# Minibinder design review: ferrous iron transport protein A

The target was ferrous iron transport protein A from Chloroflexota.

Target sequence: MSEVEVTDSFPLMFAEKGEVVWLTEIRSGDKLRRRLNELGLYVGMEVRVVQGSNSGPMILAVKNDTRLAVGRGMAQKIMVKRSKGAE

Starting binder sequence: DNYYYLNVTKDAIRFLDEDGNILKFWFIVGVLSDEELAEMIRLVIKDIADKNDLDLEIIGASKDNPITVNGVTIYADEEGFTLLLKNRKR

A model of the two together, with the target as the first chain:
């Protein structure tokens, strides 16, 4: 695994179905960031993309038990990188 | 041959059986536009139908309760509503 800082970071909206990604940054105001934390989305978490954004909101799986629907506006503000170095 | 409900609020979508038990739910992160919400509903119904071998049809809607009147659809335009789904596999 390469030691990568920000070169692989990209907006969540471009993650594809089936990818496992790590949240690297949430570019939102404090109120929305707090709401995301309440739903279990923290920087440094690993999530799996269940449904990509090409036809509507994204669907993410957190810990395989919880599903989150993320609108395109928010998906543009969440930065991720691909997990496991299978880049 | 059974009925199900899909309860939709700004914070979550909940799939319910006829007795009102939550079978599955999705948290909504941020704000969905009307178009995004409509597409999310389609995606959720498709996912449920595929995974449970169901053929679900939306036959009604209500704000906080399922539609109760002979298939007449009442759609709430406020923060929450419930869709009545009919399984047509039988």
């Amino acid at each position: 695994m390469s030691e990568v800082e920000v070169t692989d970071s990209f907006p969540l909206m471009f993650a594809e179905k089936g990818e496992v990604v790590w949240l690297t940054e949430i570019r939102s105001g404090d109120k929305l960031r707090r709401r995301l934390n309440e739903l279990g989305l923290y920087v440094g978490m690993e999530v799996r993309v269940v449904q990509g954004s090409n036809s509507g909101p994204m669907i993410l799986a957190v810990k395989n038990d919880t599903r989150l629907a993320v609108g395109r506006g928010m998906a543009q503000k969440i930065m991720v990188k691909r997990s496991k170095g299978a880049e | 041959d059974n009925y199900y409900y899909l309860n939709v609020t700004k914070d979550a979508i909940r799939f319910l059986d006829e007795d009102g038990n939550i079978l599955k739910f999705w948290f909504i992160v941020g704000v969905l536009s009307d178009e995004e919400l409509a597409e999310m509903i389609r995606l959720v119904i498709k996912d449920i139908a595929d995974k449970n071998d169901l053929d679900l049809e939306i036959i009604g809607a209500s704000k906080d309760n399922p539609i109760t009147v002979n298939g007449v659809t009442i759609y709430a335009d406020e923060e929450g509503f419930t869709l009545l789904l009919k399984n047509r596999k039988r």

Every structure and binding outcome here came from a computed prediction of the interface, and none from measurement.

## The binder's third strand, first helix and connecting loop

The first mutation, V29R, presumably made the binder inferior to the incumbent, the starting design, in predicted binding. It replaced a small hydrophobic loop residue with a long, positively charged one. Neither design could be placed reliably on the target, so no contacts explained the difference.

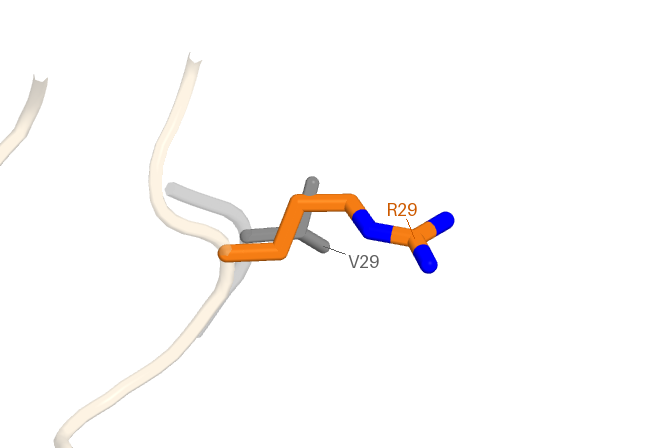
V29R, with the old binder laid onto the new pose, the old side chain gray and the new one orange; target residues, blue in the close-ups, are too distant to appear here. In every panel, a dashed line is a polar contact in that particular model; a bond that most other predictions lack is treated as absent in the text.

The V29E mutant's predicted affinity also seemed lower than the incumbent's. Glutamate brought the opposite charge to the same loop position, and the binding mode remained uncertain. With both charges ranking below valine, the position appeared to prefer an uncharged side chain.

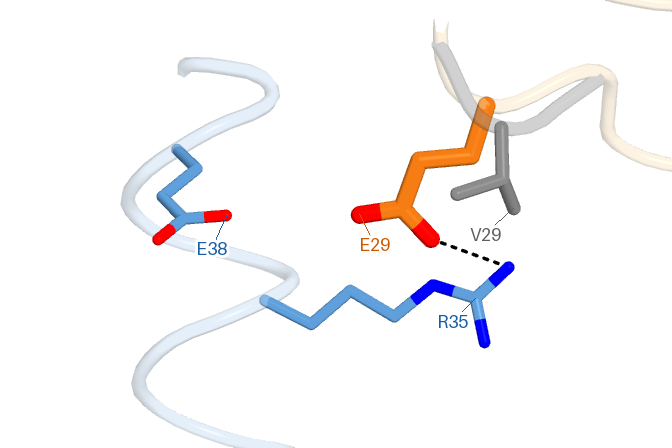
V29E, with the old binder laid onto the new pose, beside target R35 and E38.

For E36A, the computed affinity declined. The mutation trimmed an acidic side chain on the binder's first helix to a methyl group. Alanine generally suits a helix, so the glutamate may have offered something useful, but there was no dependable model of the complex to show what.

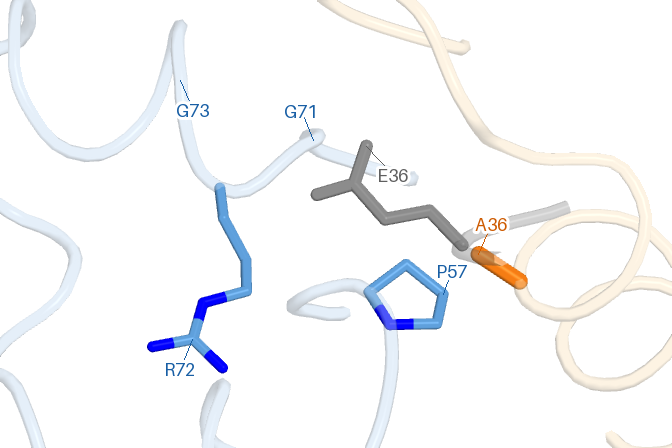
E36A with target P57, G71, R72 and G73.

The verdict on W26H/F27W was a predicted loss. On the binder's third strand, the ring at position 26 became smaller and more polar while its neighbour grew. The docking stayed unresolved, and the effects of the two mutations could not be separated.

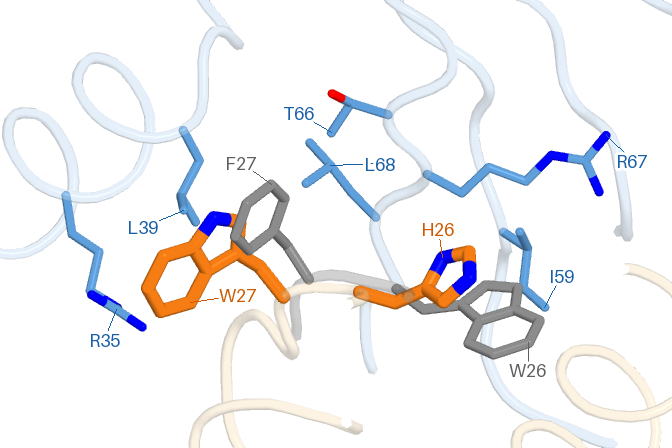
W26H/F27W with target R35, L39, I59, T66, R67 and L68.

In modelled binding, L32I left the binder inferior to the incumbent. This loop mutation preserved size and hydrophobicity and only moved the side chain's branch closer to the backbone. Without a trustworthy placement for either design, the cause remained unknown.

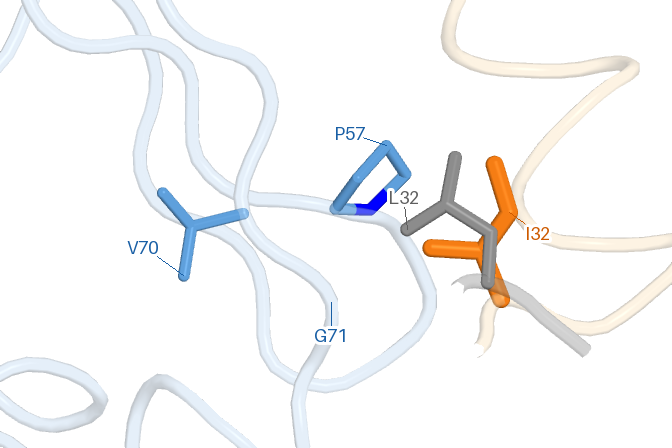
Binder mutation L32I with target P57, V70 and G71.

Compared with the incumbent, V29W/M40F had a lower expected affinity. It put aromatic bulk into both the loop and the first helix, but the added hydrophobic surface produced no well-defined complex. Neither mutation could be blamed alone, and the starting design remained the incumbent.

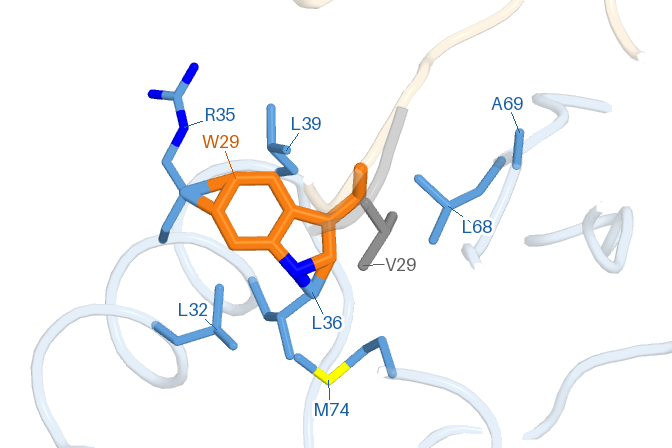
V29W with nearby target residues, including R35, L36, L39, L68 and M74.

For F27H, the predicted affinity improved greatly, and the binder now adopted a well-defined position on the target. Its H27 rested against target L39 and L68, while its backbone hydrogen-bonded to the backbones of target R67 and A69. This paired the binder's third strand with a strand of the target.

Histidine keeps a flat ring that can lie against leucines, but it is smaller and more polar than phenylalanine. It may therefore have fitted better where hydrophobic side chains bordered polar backbone groups. F27H was carried forward as the incumbent.

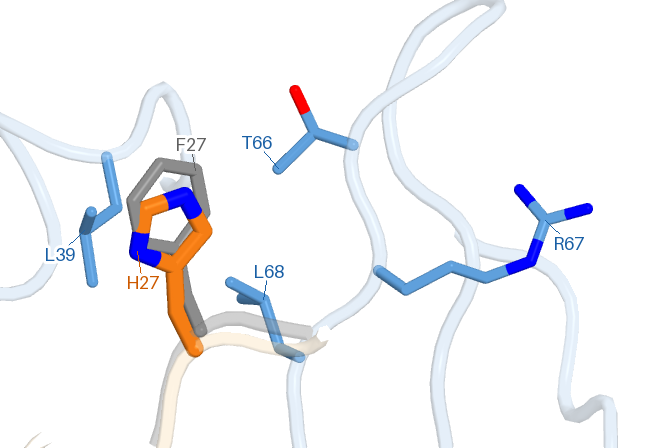
F27H with target L39, T66, R67 and L68.

H27S came next and was judged a large loss in predicted binding. The model no longer settled on a binding mode. Serine has the same backbone groups for strand pairing but is probably too short to cover target L39 and L68. Taken with the phenylalanine result, this suggested that the position needed a particular size and shape, beyond polarity alone.

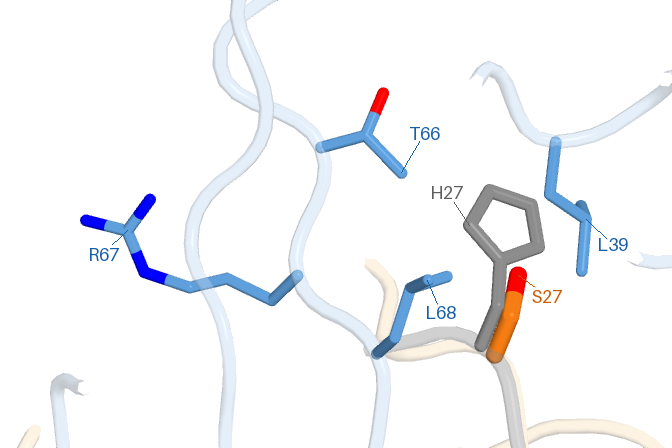
H27S with target L39, T66, R67 and L68.

## The helix face and the adjoining strand pair

L43D made the binder far inferior to the incumbent in computed binding. Binder L43, on the first helix, had nestled against target Q51, G52 and P57, whereas the mutant could not be docked with confidence. Aspartate probably removed useful nonpolar surface and put a charge where shedding its water would be costly.

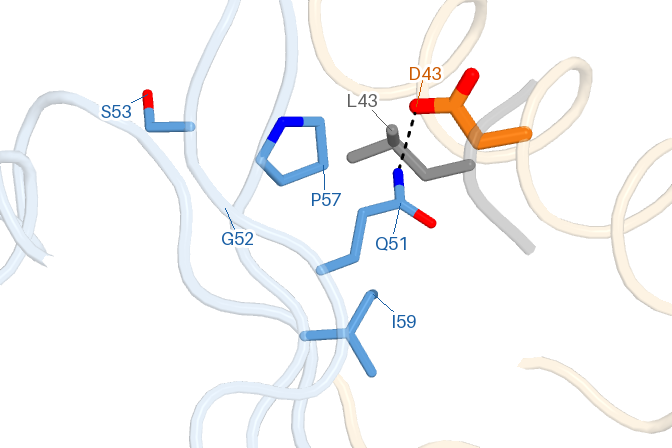
L43D with target Q51, G52, S53, P57 and I59.

The modelled affinity of H27I/L43T was much lower than the incumbent's. Binder I27 kept histidine's contacts with target L39 and L68, along with the backbone bonds to R67 and A69. Binder T43 touched and hydrogen-bonded to target Q51 but no longer reached G52 or P57.

The whole binder also shifted. Its V29 gained contact with target V70, but its W26 and V44 left target I59, and its E39 left target P57. That pattern suggested that the shorter threonine had loosened the helix's fit, although neither mutation was tested alone.

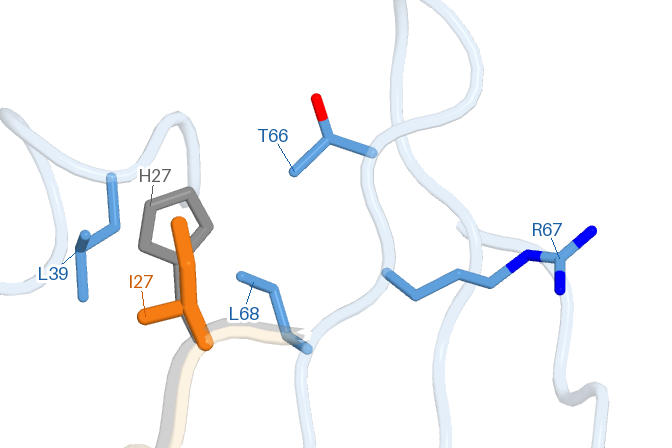
H27I with target L39, T66, R67 and L68.

For E36W, the expected affinity declined sharply. In the incumbent, binder E36 formed a salt bridge with target R72 and a hydrogen bond to its backbone. Tryptophan is bulky and lacks the carboxylate that made those interactions, and the mutant had no reliable placement. Together with the earlier E36A result, this pointed to a preference for an acidic group here.

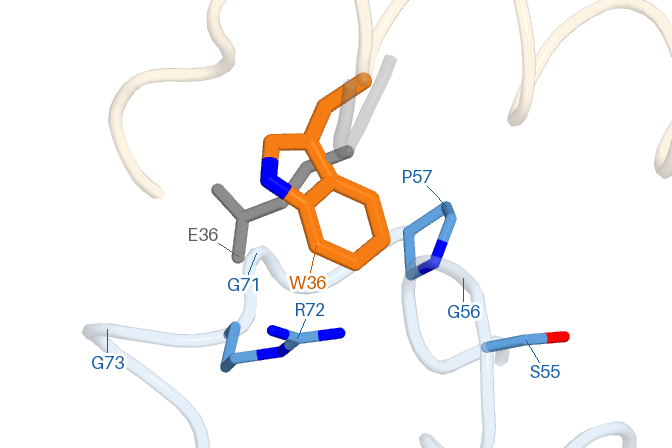
E36W with target S55, G56, P57, G71, R72 and G73.

## The loop beside the target's helix

The prediction for V29W/G30D was a large loss. Binder V29 had leaned on target L36 and extended the strand pairing through a backbone hydrogen bond with target A69, while binder G30 only grazed target L32. The mutant's binding mode was uncertain. Tryptophan may have crowded the site, or replacing the flexible glycine with a charged residue may have disturbed the loop.

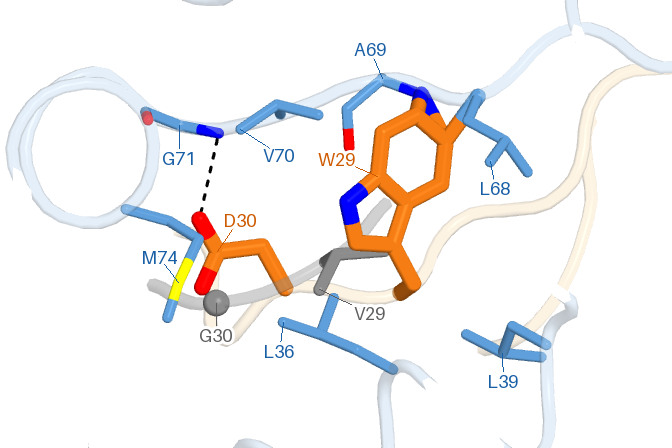
V29W/G30D with nearby target residues, including L36, L39, A69, V70 and M74.

V29Y was predicted to leave the binder far inferior to the incumbent. Here G30 was untouched, yet exchanging valine for a large ring was enough to lose the defined complex. The space beside target L36 probably suited a compact hydrophobic residue that let the backbone approach A69. That reading also fitted the arginine, glutamate and tryptophan mutants.

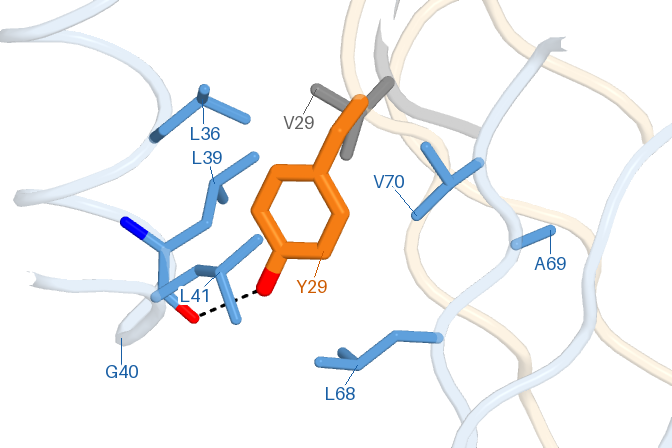
V29Y with nearby target residues, including L36, L39, L41, L68 and A69.

## Around target I59 and R67

The W26I mutant's predicted affinity was higher than the incumbent's. Binder W26 had lain across target I59 and R67. Isoleucine gave up I59, kept R67 and added L68 and A69, concentrating its contacts along the paired target strand. Its β-branched shape favors strand conformations, which may have supported the pairing. The design carrying W26I/F27H became the incumbent.

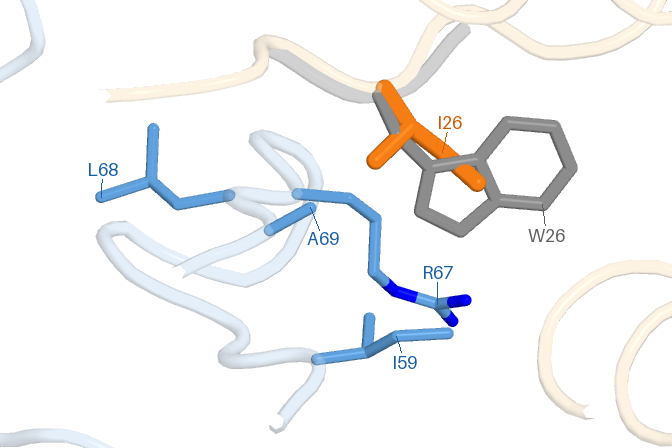
W26I with target I59, R67, L68 and A69.

For V44L, the computed affinity fell steeply. Binder V44, on the first helix, had touched target I59, but the larger leucine made no consistent contact with the target. Binder M40 also lost its contacts with target M58 and I59. A potentially repulsive approach between binder K46 and target K17 disappeared, which evidently did not compensate. Leucine's extra length and different branching may have kept the helix from seating closely.

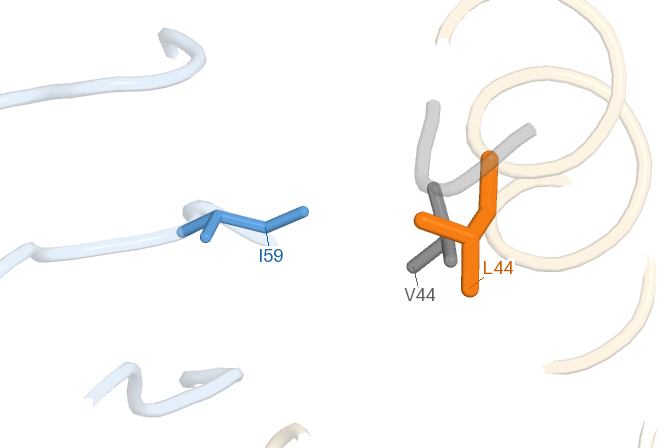
V44L with target I59.

F25Q drew a neutral verdict, with predicted binding about equal to the incumbent's. At this third-strand position, phenylalanine and glutamine alike only brushed target R67, so the ring seemed dispensable. Elsewhere, binder D11 gained a backbone hydrogen bond to target R35, and binder E36 met target G71, without a clear benefit. The mutation was not carried forward.

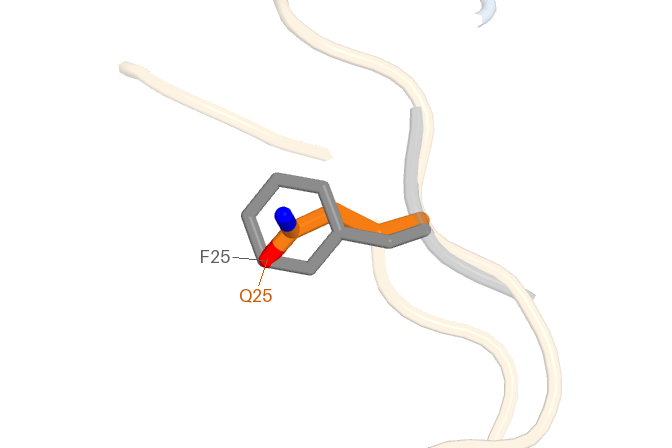
F25Q, with no target residue near enough to be drawn.

In predicted binding, F25T/I26W made the binder superior to the incumbent. Binder T25 still made only glancing contact with target R67, and the restored W26 returned to I59 and R67, giving up L68 and A69. New hydrogen bonds ran from binder K24 to the backbone of target D65 and from binder D50 to target Q51. Meanwhile, binder H27 lost contact with target L68, and binder M40 with target M58.

This mutant became the incumbent. It differed from the earlier, lower-ranked F27H design only by F25T, so threonine appeared beneficial when position 26 was tryptophan. Its own contacts did not explain the gain, though its preference for strands may have helped position its neighbours. T25 was never tested alongside I26.

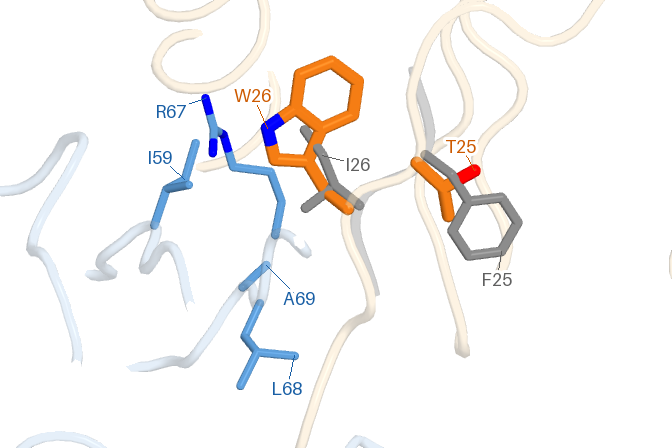
F25T/I26W with target I59, R67, L68 and A69.

## The whole interface

The best design overall carried F25T/F27H relative to the start. It ranked far above the starting design in predicted binding, and its interface was modelled with confidence.

Final binder sequence: DNYYYLNVTKDAIRFLDEDGNILKTWHIVGVLSDEELAEMIRLVIKDIADKNDLDLEIIGASKDNPITVNGVTIYADEEGFTLLLKNRKR

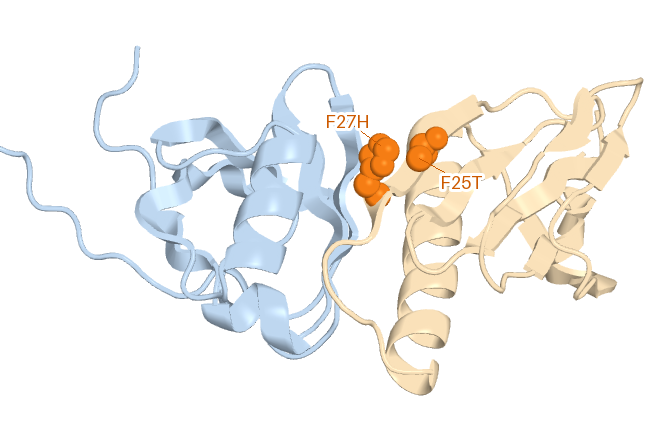
The final complex, with the target pale blue, the binder pale orange and the side chains that differ from the start, T25 and H27, as orange spheres.

The predictions favored a binder that paired a strand with the backbone of target R67 and A69 and laid a helix over target P57 and I59. Binder positions 27 and 29 carried the pairing. Histidine was preferred at 27, against target L39, and compact, hydrophobic valine at 29, against target R35 and L36. Position 26 accepted either tryptophan or isoleucine beside target R67, with isoleucine ahead when position 25 was phenylalanine. Threonine was favored at 25 alongside W26, despite lying at the margin of the interface.

On the helix, the models favored nonpolar side chains of closely matched size. Binder M40 covered target P57, I59 and A69, and binder L43 covered Q51, G52, P57 and I59. Valine was preferred to leucine at 44, although it was not among the final direct contacts.

Polar residues bordered this patch. Binder E36 hydrogen-bonded to the backbone of target R72, and binder K24, D47 and D50 formed salt bridges with target D65, R67 and K17, respectively. Those bridges were not probed by mutation, nor were the like-charge approaches of binder K46 to target K17 and of binder K24 and K51 to target R67.

The predictions argued against phenylalanine or serine at binder position 27, charged or aromatic residues at 29, removal of the carboxylate at 36, short polar residues at 43 and extra length at 44. They favored a close fit along the paired strands, with medium-sized hydrophobic residues on the helix face and charged groups kept to the rim.